Interviewer: The target is a DUF465 domain-containing protein from Roseobacteraceae, possibly just one domain of it: MKTKVLERVASVSARVNALKNRKSKLEGEIAAEEGRPAPDTLRLRHLKARKLLIRDQLARYEGVLRTLRPLAGHVAARQKGATG

The starting antibody Fv, numbered sequentially along each chain, is: VH: EVQLVESGAEVKKPGASVKVSCKASGYTFTNPGIHWVRQAPGQRLEWMGWINPNSGGTKYSQKFQDRVTITRDTSASTAYMELSSLRSEDTAIYYCARGIEEDYSSSSSGLLAELEYWGQGTLVTVSS VL: QSALTQPASVSGSPGQSITISCTGTSSDVGGLLAVSWFQQHPGKAPKLMLYDVIARPSGVSSRFSGSKSGNTASLTISGLQAEDEADYYCSSDLFDNTVVFGGGTKLTVL

Structure prediction before any mutation:
């Protein structure tokens, strides 16, 4: 049970990082397309829709982390033993 | 060109183990994660597990976690799936699949199941 | 283990549009986070058609589009063609860092 909380924080954190990287790549693609002489408005709309979906996913995962991190800190303290 | 080539078909008896290989080519093997998915005749796709080829870290489906082991050999650009204690219900085609390259970032552990490239499938038949 | 719910079959005529649904089984999974869709012809490995709900891999026709509302994702195929006849599977990542597939939908082109 205690090890599962630490594993879950690690896996959810990795998902958050992966989604942030994907969002950053999408932001680069949007900026590149907007900088073209004749931007493709359909492609921009699609890229921006993908970015919004990732933003919603991030919000959900960050909410999960907000719940899990206090529990993980408690478990980690018990595994290290009390400094004292 | 990205390719995943699996080992040949296998016939096994109940209680045995099978180890299927998946040799990757056309990309840097240590990046995108390798997944294993099976499909029994006429049945749905079932996700079995995943490996991070760089770290060797794995995640397994709860259904298979007691019987499946996924490994890799980076020098051979090859992933392996071993399923033990075989039963007739394990008769299926076993696929390896690779995630989309943009998910291989150094902080990713293969969390997004965008299985872009698939092996040809390995038929494993379990019969007495 | 939770499974995603898909209709067992759908059918359409050439040139029509059809939609295949994919519904999460409970709020425990937090909805459909990263939905992918796969096409599978008989005897072949699945082919990725959509990921991240709406994104198309290179080489996939824009006739294939996706959407999501609440706990239901949808695959829409417009301008239906005979070669679209296949089985279609959705998948999603779960909060426990695992992957689940739907039960599959057989598309028949009449």
């Amino acid at each position: 049970m205690k090890t599962k909380v630490l594993e879950r924080v690690a896996s959810v954190s990795a998902r958050v990082n992966a989604l942030k990287n994907r969002k950053s790549k999408l932001e680069g693609e949007i900026a590149a397309e907007e900088g073209r002489p004749a931007p493709d408005t359909l492609r921009l709309r699609h890229l921006k829709a993908r970015k919004l979906l990732i933003r919603d996913q991030l919000a959900r995962y960050e909410g999960v982390l907000r719940t899990l991190r206090p529990l993980a800190g408690h478990v980690a303290a018990r595994q290290k033993g009390a400094t004292g | 060109e990205v390719q995943l080539v699996e080992s040949g078909a296998e016939v096994k008896k109940p209680g045995a183990s099978v180890k299927v290989s998946c040799k990757a080519s056309g990309y840097t093997f240590t990046n995108p994660g390798i997944h294993w998915v099976r499909q029994a005749p006429g049945q749905r796709l079932e996700w079995m597990g995943w490996i991070n080829p760089n770290s060797g870290g794995t995640k397994y489906s709860q259904k298979f976690q007691d019987r499946v082991t996924i490994t890799r050999d980076t020098s051979a650009s090859t992933a392996y799936m071993e399923l033990s204690s075989l039963r007739s219900e394990d008769t299926a085609i076993y696929y390896c699949a690779r995630g989309i390259e943009e998910d291989y970032s150094s902080s990713s552990s293969g969390l997004l199941a965008e299985l872009e490239y698939w092996g040809q499938g390995t038929l494993v038949t379990v019969s007495s | 283990q939770s499974a995603l719910t898909q209709p067992a079959s759908v059918s359409g005529s050439p040139g029509q549009s059809i939609t295949i649904s994919c519904t999460g089984t409970s709020s425990d999974v937090g909805g459909l986070l990263a939905v992918s869709w796969f096409q599978q012809h008989p005897g072949k490995a699945p082919k990725l058609m959509l990921y991240d709900v709406i994104a198309r891999p290179s080489g996939v026709s824009s006739r294939f589009s996706g959407s999501k509302s609440g706990n239901t994702a949808s695959l829409t195929i417009s301008g239906l063609q005979a070669e679209d006849e296949a089985d279609y599977y959705c998948s999603s990542d779960l909060f426990d860092n695992t992957v689940v597939f739907g039960g599959g939908t057989k598309l028949t082109v009449l």

Designer: Every structure and binding outcome here is a prediction, with no experiment behind it.

Interviewer: The first step changes light-chain phenylalanine 95 to leucine, in CDR-L3. The ring rests against the target's Tyr61 and Val64. What happens?

Designer: Predicted binding is greatly improved, and this becomes the running best. Leu95 keeps those contacts, reaches the target's Arg60 and hydrogen-bonds to Arg8 through its backbone. Light-chain Leu94 gains a backbone hydrogen bond to the target's Tyr61, though some polar contacts elsewhere go. The smaller hydrophobic side chain probably lets the loop settle better.

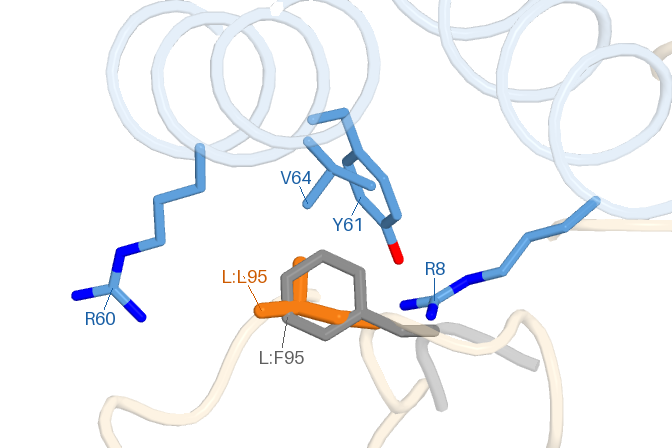
Light-chain phenylalanine 95 to leucine, with the old side chain gray, the new one orange, and target Arg8, Arg60, Tyr61 and Val64 blue. Only one of the repeated predictions is pictured each time, with dashes for its possible hydrogen bonds; a bond that most other predictions lack is treated as absent in the text.

Interviewer: Next come light-chain glycine 31 to arginine and aspartate 52 to leucine. Gly31 grazes the target's Arg60, while Asp52 forms a salt bridge with its Arg22.

Designer: Predicted binding is sharply reduced, and no reliable complex emerges. Placing a positive charge near an arginine and removing a salt bridge could both hurt, but this step cannot separate them.

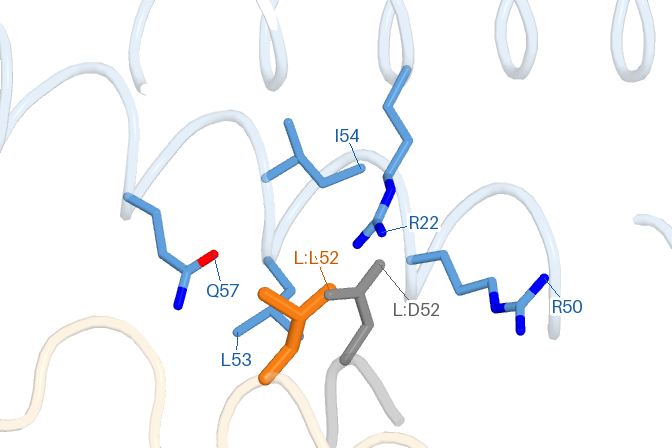
Light-chain aspartate 52 to leucine, with target Arg22, Arg50, Leu53, Ile54 and Gln57.

Interviewer: What about light-chain leucine 95 to serine? The leucine touches the target's Arg8, Arg60, Tyr61 and Val64.

Designer: That leaves predicted binding reduced. Ser95 hydrogen-bonds to the target's Arg8 and Ser11 but gives up the contacts with Arg60, Tyr61 and Val64. Polar bonds apparently cannot replace that hydrophobic fit.

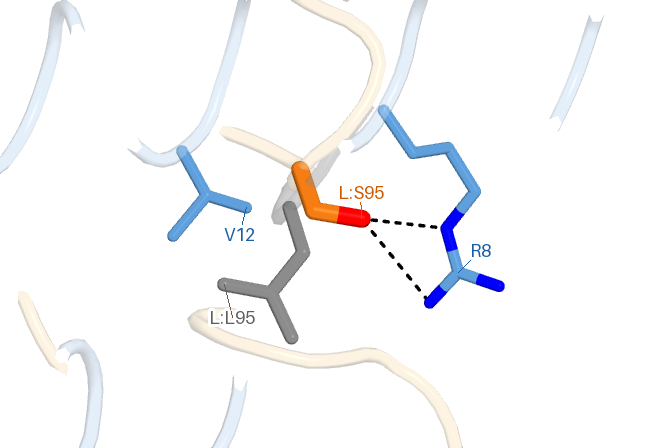
Light-chain leucine 95 to serine, with target Arg8 and Val12 and the old binder overlaid on the new pose.

Interviewer: And light-chain leucine 95 to methionine, starting from those same leucine contacts?

Designer: Again predicted binding is reduced, so leucine stays. Met95 touches the target's Tyr61 and Val64, as phenylalanine does, but misses Arg8 and Arg60, and the neighboring Leu94 loses its backbone bond. Hydrophobicity alone seems insufficient; leucine's compact, branched shape may matter too.

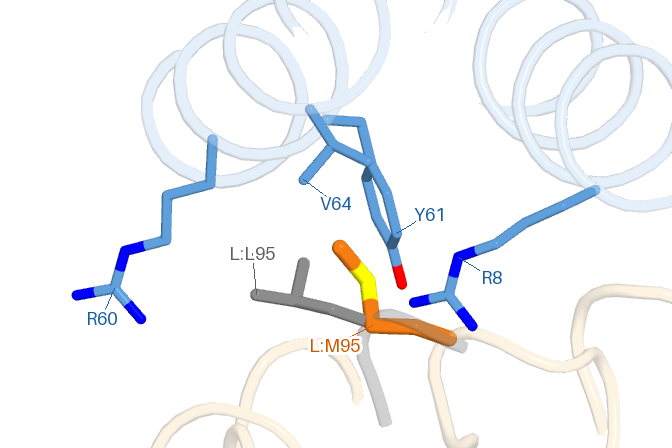
Light-chain leucine 95 to methionine, with target Arg8, Arg60, Tyr61 and Val64.

Interviewer: In CDR-H3, we have heavy-chain leucine 111 to valine and leucine 112 to arginine. Leu111 lies against the target's Ala14 and Arg15, with a backbone bond to the latter. Leu112 meets its Arg15 and Ala18.

Designer: Together they leave predicted binding much reduced, with no dependable pose. Valine has less reach, and arginine brings positive charge toward the target's Arg15. Either could be responsible.

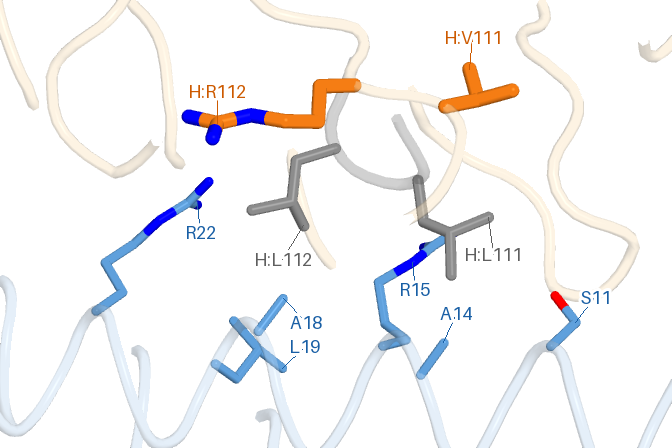
Heavy-chain leucine 111 to valine and leucine 112 to arginine, with target Ala14, Arg15, Ala18 and Leu19.

Interviewer: How does light-chain tyrosine 51 to alanine fare? This framework residue only brushes the target's Arg22 and Arg50.

Designer: Predicted binding is heavily reduced, and the binder finds no convincing placement. Such faint contacts don't explain that. Perhaps the ring supports the neighboring loops.

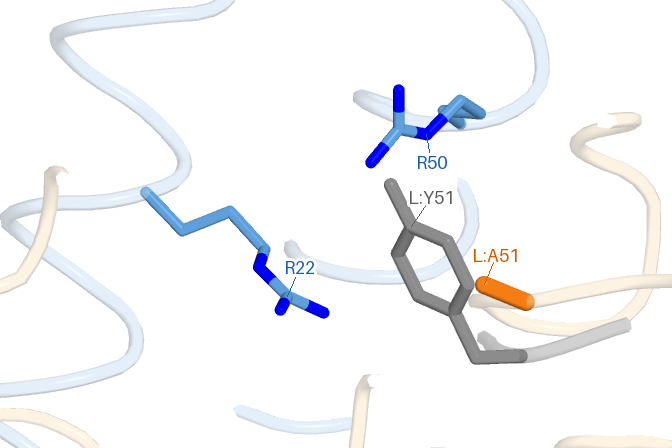
Light-chain tyrosine 51 to alanine, with target Arg22 and Arg50.

Interviewer: Now take light-chain aspartate 52 to leucine alone, at the CDR-L2 salt bridge with the target's Arg22.

Designer: Predicted binding is greatly reduced, again without a trustworthy pose. Leucine is similar in size but cannot pair with arginine, so the charge probably matters. This mutation is enough to account for the earlier paired result, which leaves the effect of light-chain Arg31 unknown.

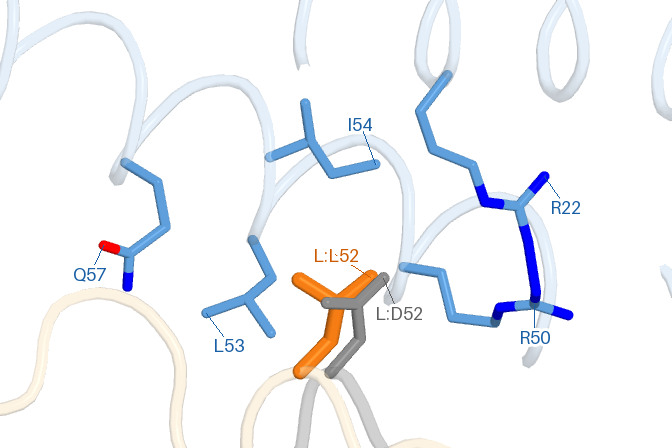
Light-chain aspartate 52 to leucine, with target Arg22, Arg50, Leu53, Ile54 and Gln57.

Interviewer: In CDR-L1, light-chain Leu33 sits against the target's Arg60 and Tyr61. What does leucine 33 to asparagine do?

Designer: It leaves predicted binding strongly reduced. Asn33 only skims the target's Gln57, Arg60 and Tyr61, and heavy-chain Leu111 loses its hold on the target's Ala14 and Arg15. A polar amide likely suits the aromatic ring and arginine stem poorly, loosening the wider interface.

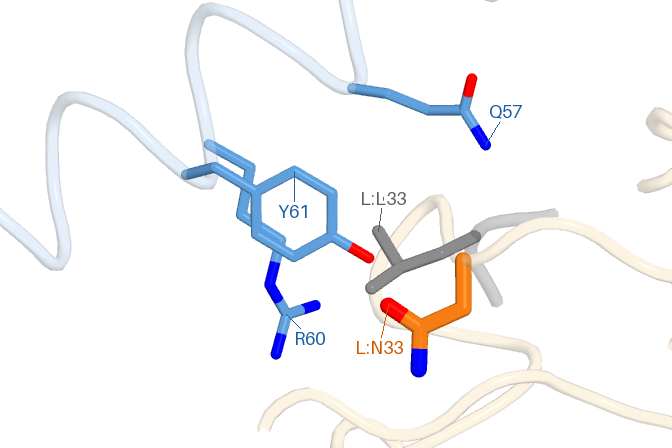
Light-chain leucine 33 to asparagine, with target Gln57, Arg60 and Tyr61.

Interviewer: Then comes light-chain aspartate 96 to asparagine. The aspartate makes only glancing contact with the target's Arg8.

Designer: Predicted binding is essentially unchanged, and the running best keeps aspartate. Asn96 is just as peripheral, and the loss of some contacts elsewhere has little apparent cost. This charge seems to contribute little.

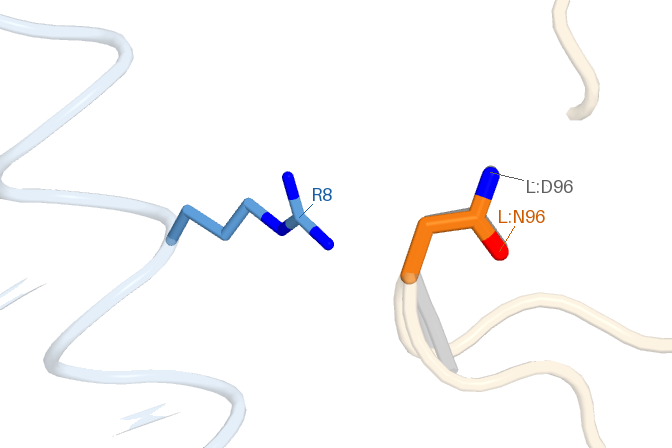
Light-chain aspartate 96 to asparagine, with target Arg8.

Interviewer: What follows from light-chain alanine 55 to arginine? The alanine nestles against the target's Arg50.

Designer: Predicted binding is severely reduced, with no credible pose to inspect. A long, positive side chain probably crowds the spot and repels that arginine.

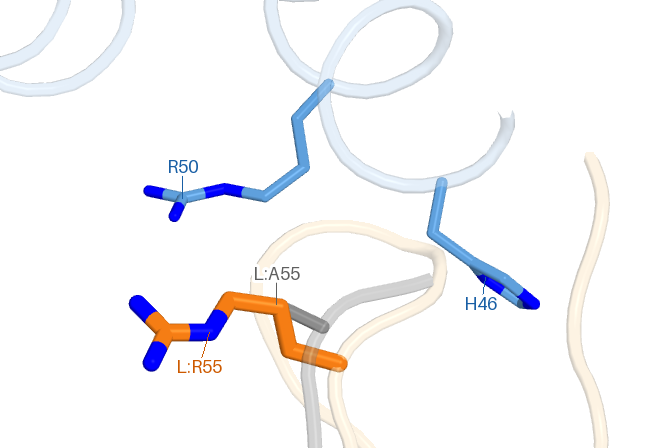
Light-chain alanine 55 to arginine, with target His46 and Arg50.

Interviewer: This step combines heavy-chain serine 108 to valine with light-chain valine 53 to tryptophan. The serine contacts the target's Ala18, and the valine its Leu53.

Designer: Predicted binding is much reduced. The binder shifts, with Trp53 landing on the target's Arg60 and Tyr61 and Val108 making no lasting contact. Heavy-chain Leu111 and light-chain Leu33 lose contacts too. The bulky ring may force the move, but neither mutation is tested alone.

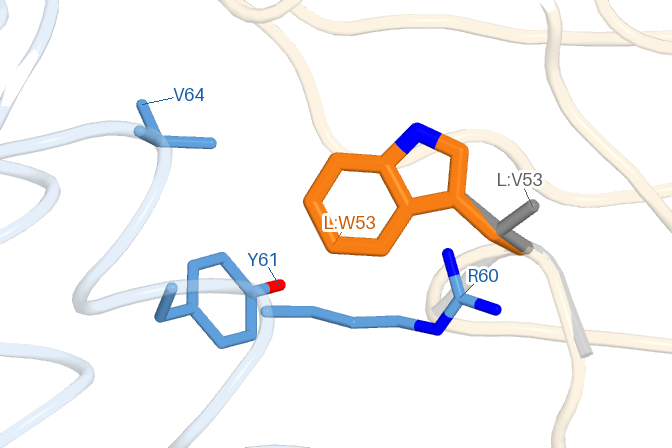
Light-chain valine 53 to tryptophan, with target Arg60, Tyr61 and Val64 and the old binder overlaid on the new pose.

Interviewer: What about light-chain leucine 94 to methionine with leucine 95 to histidine? Leu94 has its backbone bond to the target's Tyr61, and Leu95 meets its Arg8, Arg60, Tyr61 and Val64.

Designer: The pair leaves predicted binding sharply reduced and the pose unresolved. A polar ring at 95 may fit badly, consistent with that position's preference for leucine, though Met94 could contribute.

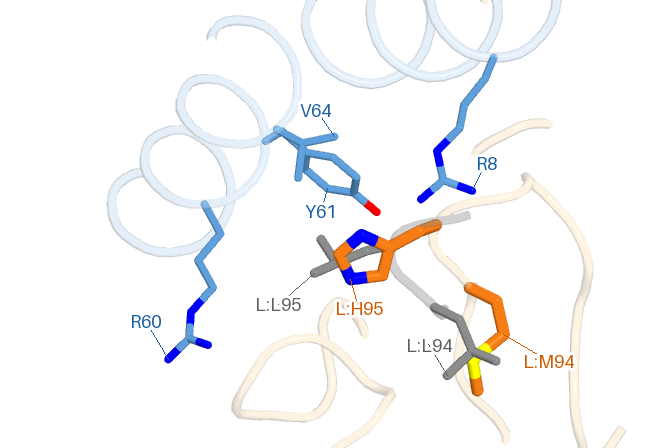
Light-chain leucine 94 to methionine and leucine 95 to histidine, with target Arg8, Arg60, Tyr61 and Val64.

Interviewer: Next is light-chain asparagine 97 to tyrosine. The asparagine hydrogen-bonds to the target's Ser11 and leans on its Arg15.

Designer: Predicted binding is improved, making this the running best. Tyr97 lies along the target's Glu7, Ala10 and Ser11, hydrogen-bonding to Ala10 and Ser11. The pose shifts: heavy-chain Lys59 gains a salt bridge with the target's Glu7, and heavy-chain Leu111 moves from the target's Ala14 and Arg15 to Ala18. Tyrosine probably helps by covering more helix while still making polar bonds.

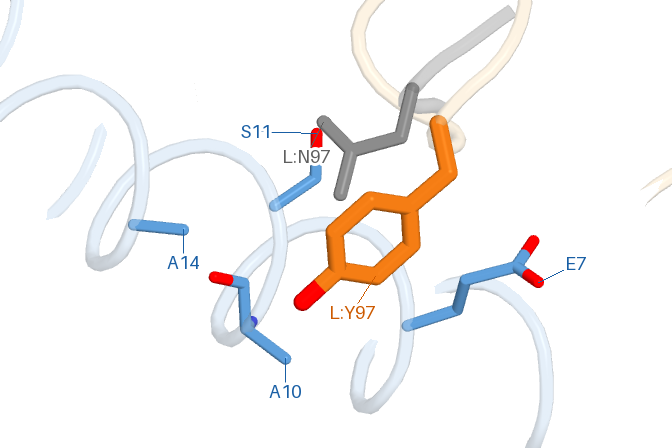
Light-chain asparagine 97 to tyrosine, with target Glu7, Ala10, Ser11 and Ala14 and the old binder overlaid on the new pose.

Interviewer: Now consider heavy-chain serine 108 to glycine and glycine 110 to glutamate. Ser108 now grazes the target's Ala14, and the Gly110 backbone hydrogen-bonds to its Arg15.

Designer: Predicted binding is greatly reduced. Gly108 only brushes the target's Ala18, and Glu110 finds no stable partner. Light-chain Asp28 also loses a salt bridge with the target's Arg8. Moving a glycine may reshape the loop, though the two effects cannot be separated.

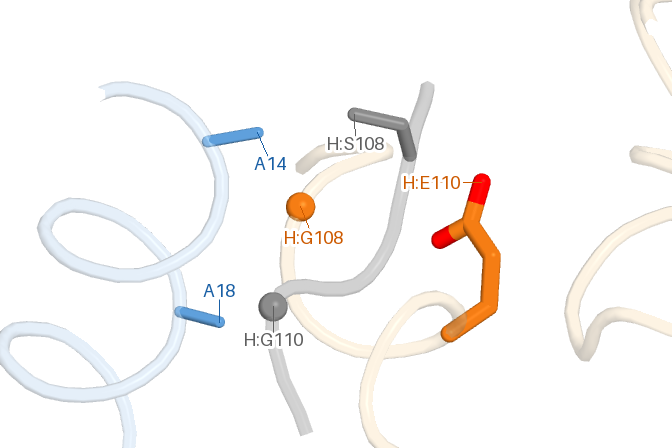
Heavy-chain serine 108 to glycine and glycine 110 to glutamate, with target Ala14 and Ala18 and the old binder overlaid on the new pose.

Interviewer: And heavy-chain glutamate 102 to aspartate with light-chain glycine 31 to aspartate? Neither old residue consistently touches the target in the running best.

Designer: Here predicted binding is improved, and both mutations carry forward. Asp31 forms a salt bridge with the target's Arg60, while Asp102 just reaches its Arg22. Light-chain Leu95 also comes to rest against the target's Arg8. The new charge pair is a plausible cause, but neither mutation can take sole credit.

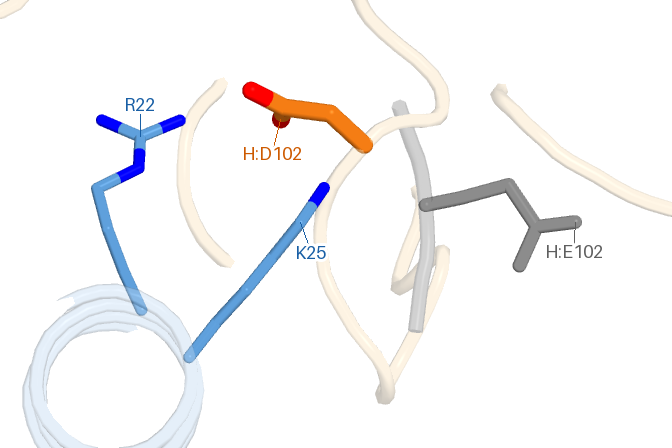
Heavy-chain glutamate 102 to aspartate, with target Arg22 and Lys25 and the old binder overlaid on the new pose.

Interviewer: What does heavy-chain leucine 111 to phenylalanine do? The leucine now sits against the target's Ala18 and Leu19.

Designer: Predicted binding is reduced, so leucine stays. Phe111 keeps those contacts and adds the target's Arg15, but light-chain Asp93 and Tyr51 lose close packing with the target's Arg15 and Arg22, respectively. The larger ring may gain its contact at their expense.

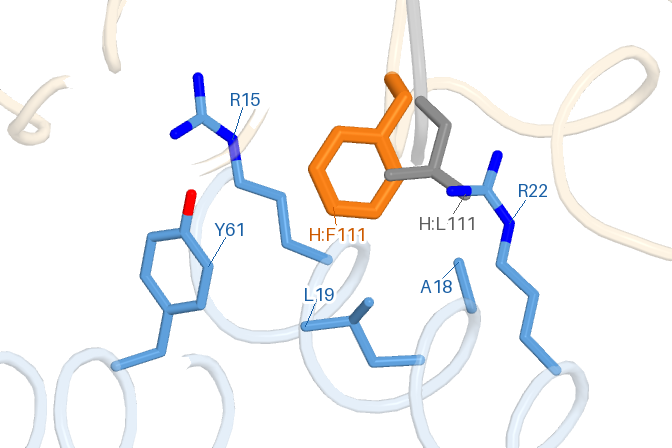
Heavy-chain leucine 111 to phenylalanine, with target Arg15, Ala18, Leu19, Arg22 and Tyr61.

Interviewer: Which design comes out best overall?

Designer: The one with light-chain Asp31, Leu95 and Tyr97 and heavy-chain Asp102. Its predicted binding is greatly improved over the start, and its interface is modelled with confidence: VH: EVQLVESGAEVKKPGASVKVSCKASGYTFTNPGIHWVRQAPGQRLEWMGWINPNSGGTKYSQKFQDRVTITRDTSASTAYMELSSLRSEDTAIYYCARGIEDDYSSSSSGLLAELEYWGQGTLVTVSS VL: QSALTQPASVSGSPGQSITISCTGTSSDVGDLLAVSWFQQHPGKAPKLMLYDVIARPSGVSSRFSGSKSGNTASLTISGLQAEDEADYYCSSDLLDYTVVFGGGTKLTVL

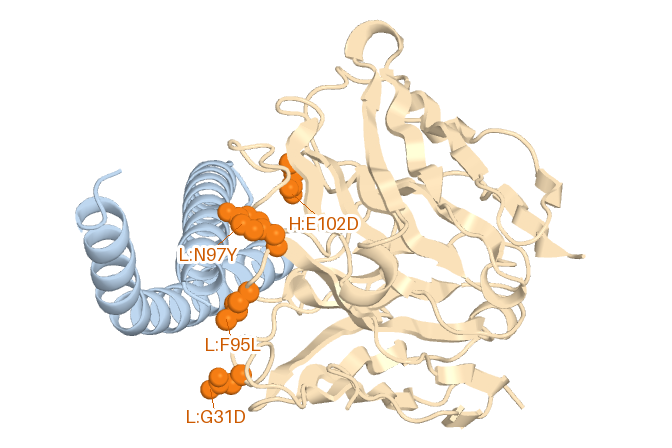
The final complex, with the target pale blue, the binder pale orange and the side chains that differ from the start as orange spheres.

Interviewer: So what does this target want from a binder?

Designer: The predictions favor acidic side chains facing its arginine-rich helices. Light-chain Asp28, Asp31 and Asp93 pair with the target's Arg8, Arg60 and Arg15, respectively. Light-chain Asp52, which seems especially important, shares the target's Arg22 with heavy-chain Glu114, while heavy-chain Lys59 answers the target's Glu7.

They also favor moderately sized hydrophobic residues: light-chain Leu95, which ends up against the target's Arg8 and Val12; heavy-chain Leu111 against its Ala18 and Leu19; and light-chain Val53, Ile54 and Ala55 along its His46 to Leu53 stretch. Light-chain positions 51 and 97 are best as tyrosine, and 33 as leucine, among the options tried.

The predictions argue against putting arginine beside the target's arginines, trading those leucines for polar or bulkier residues, and stripping away a side chain merely because it hardly contacts the target.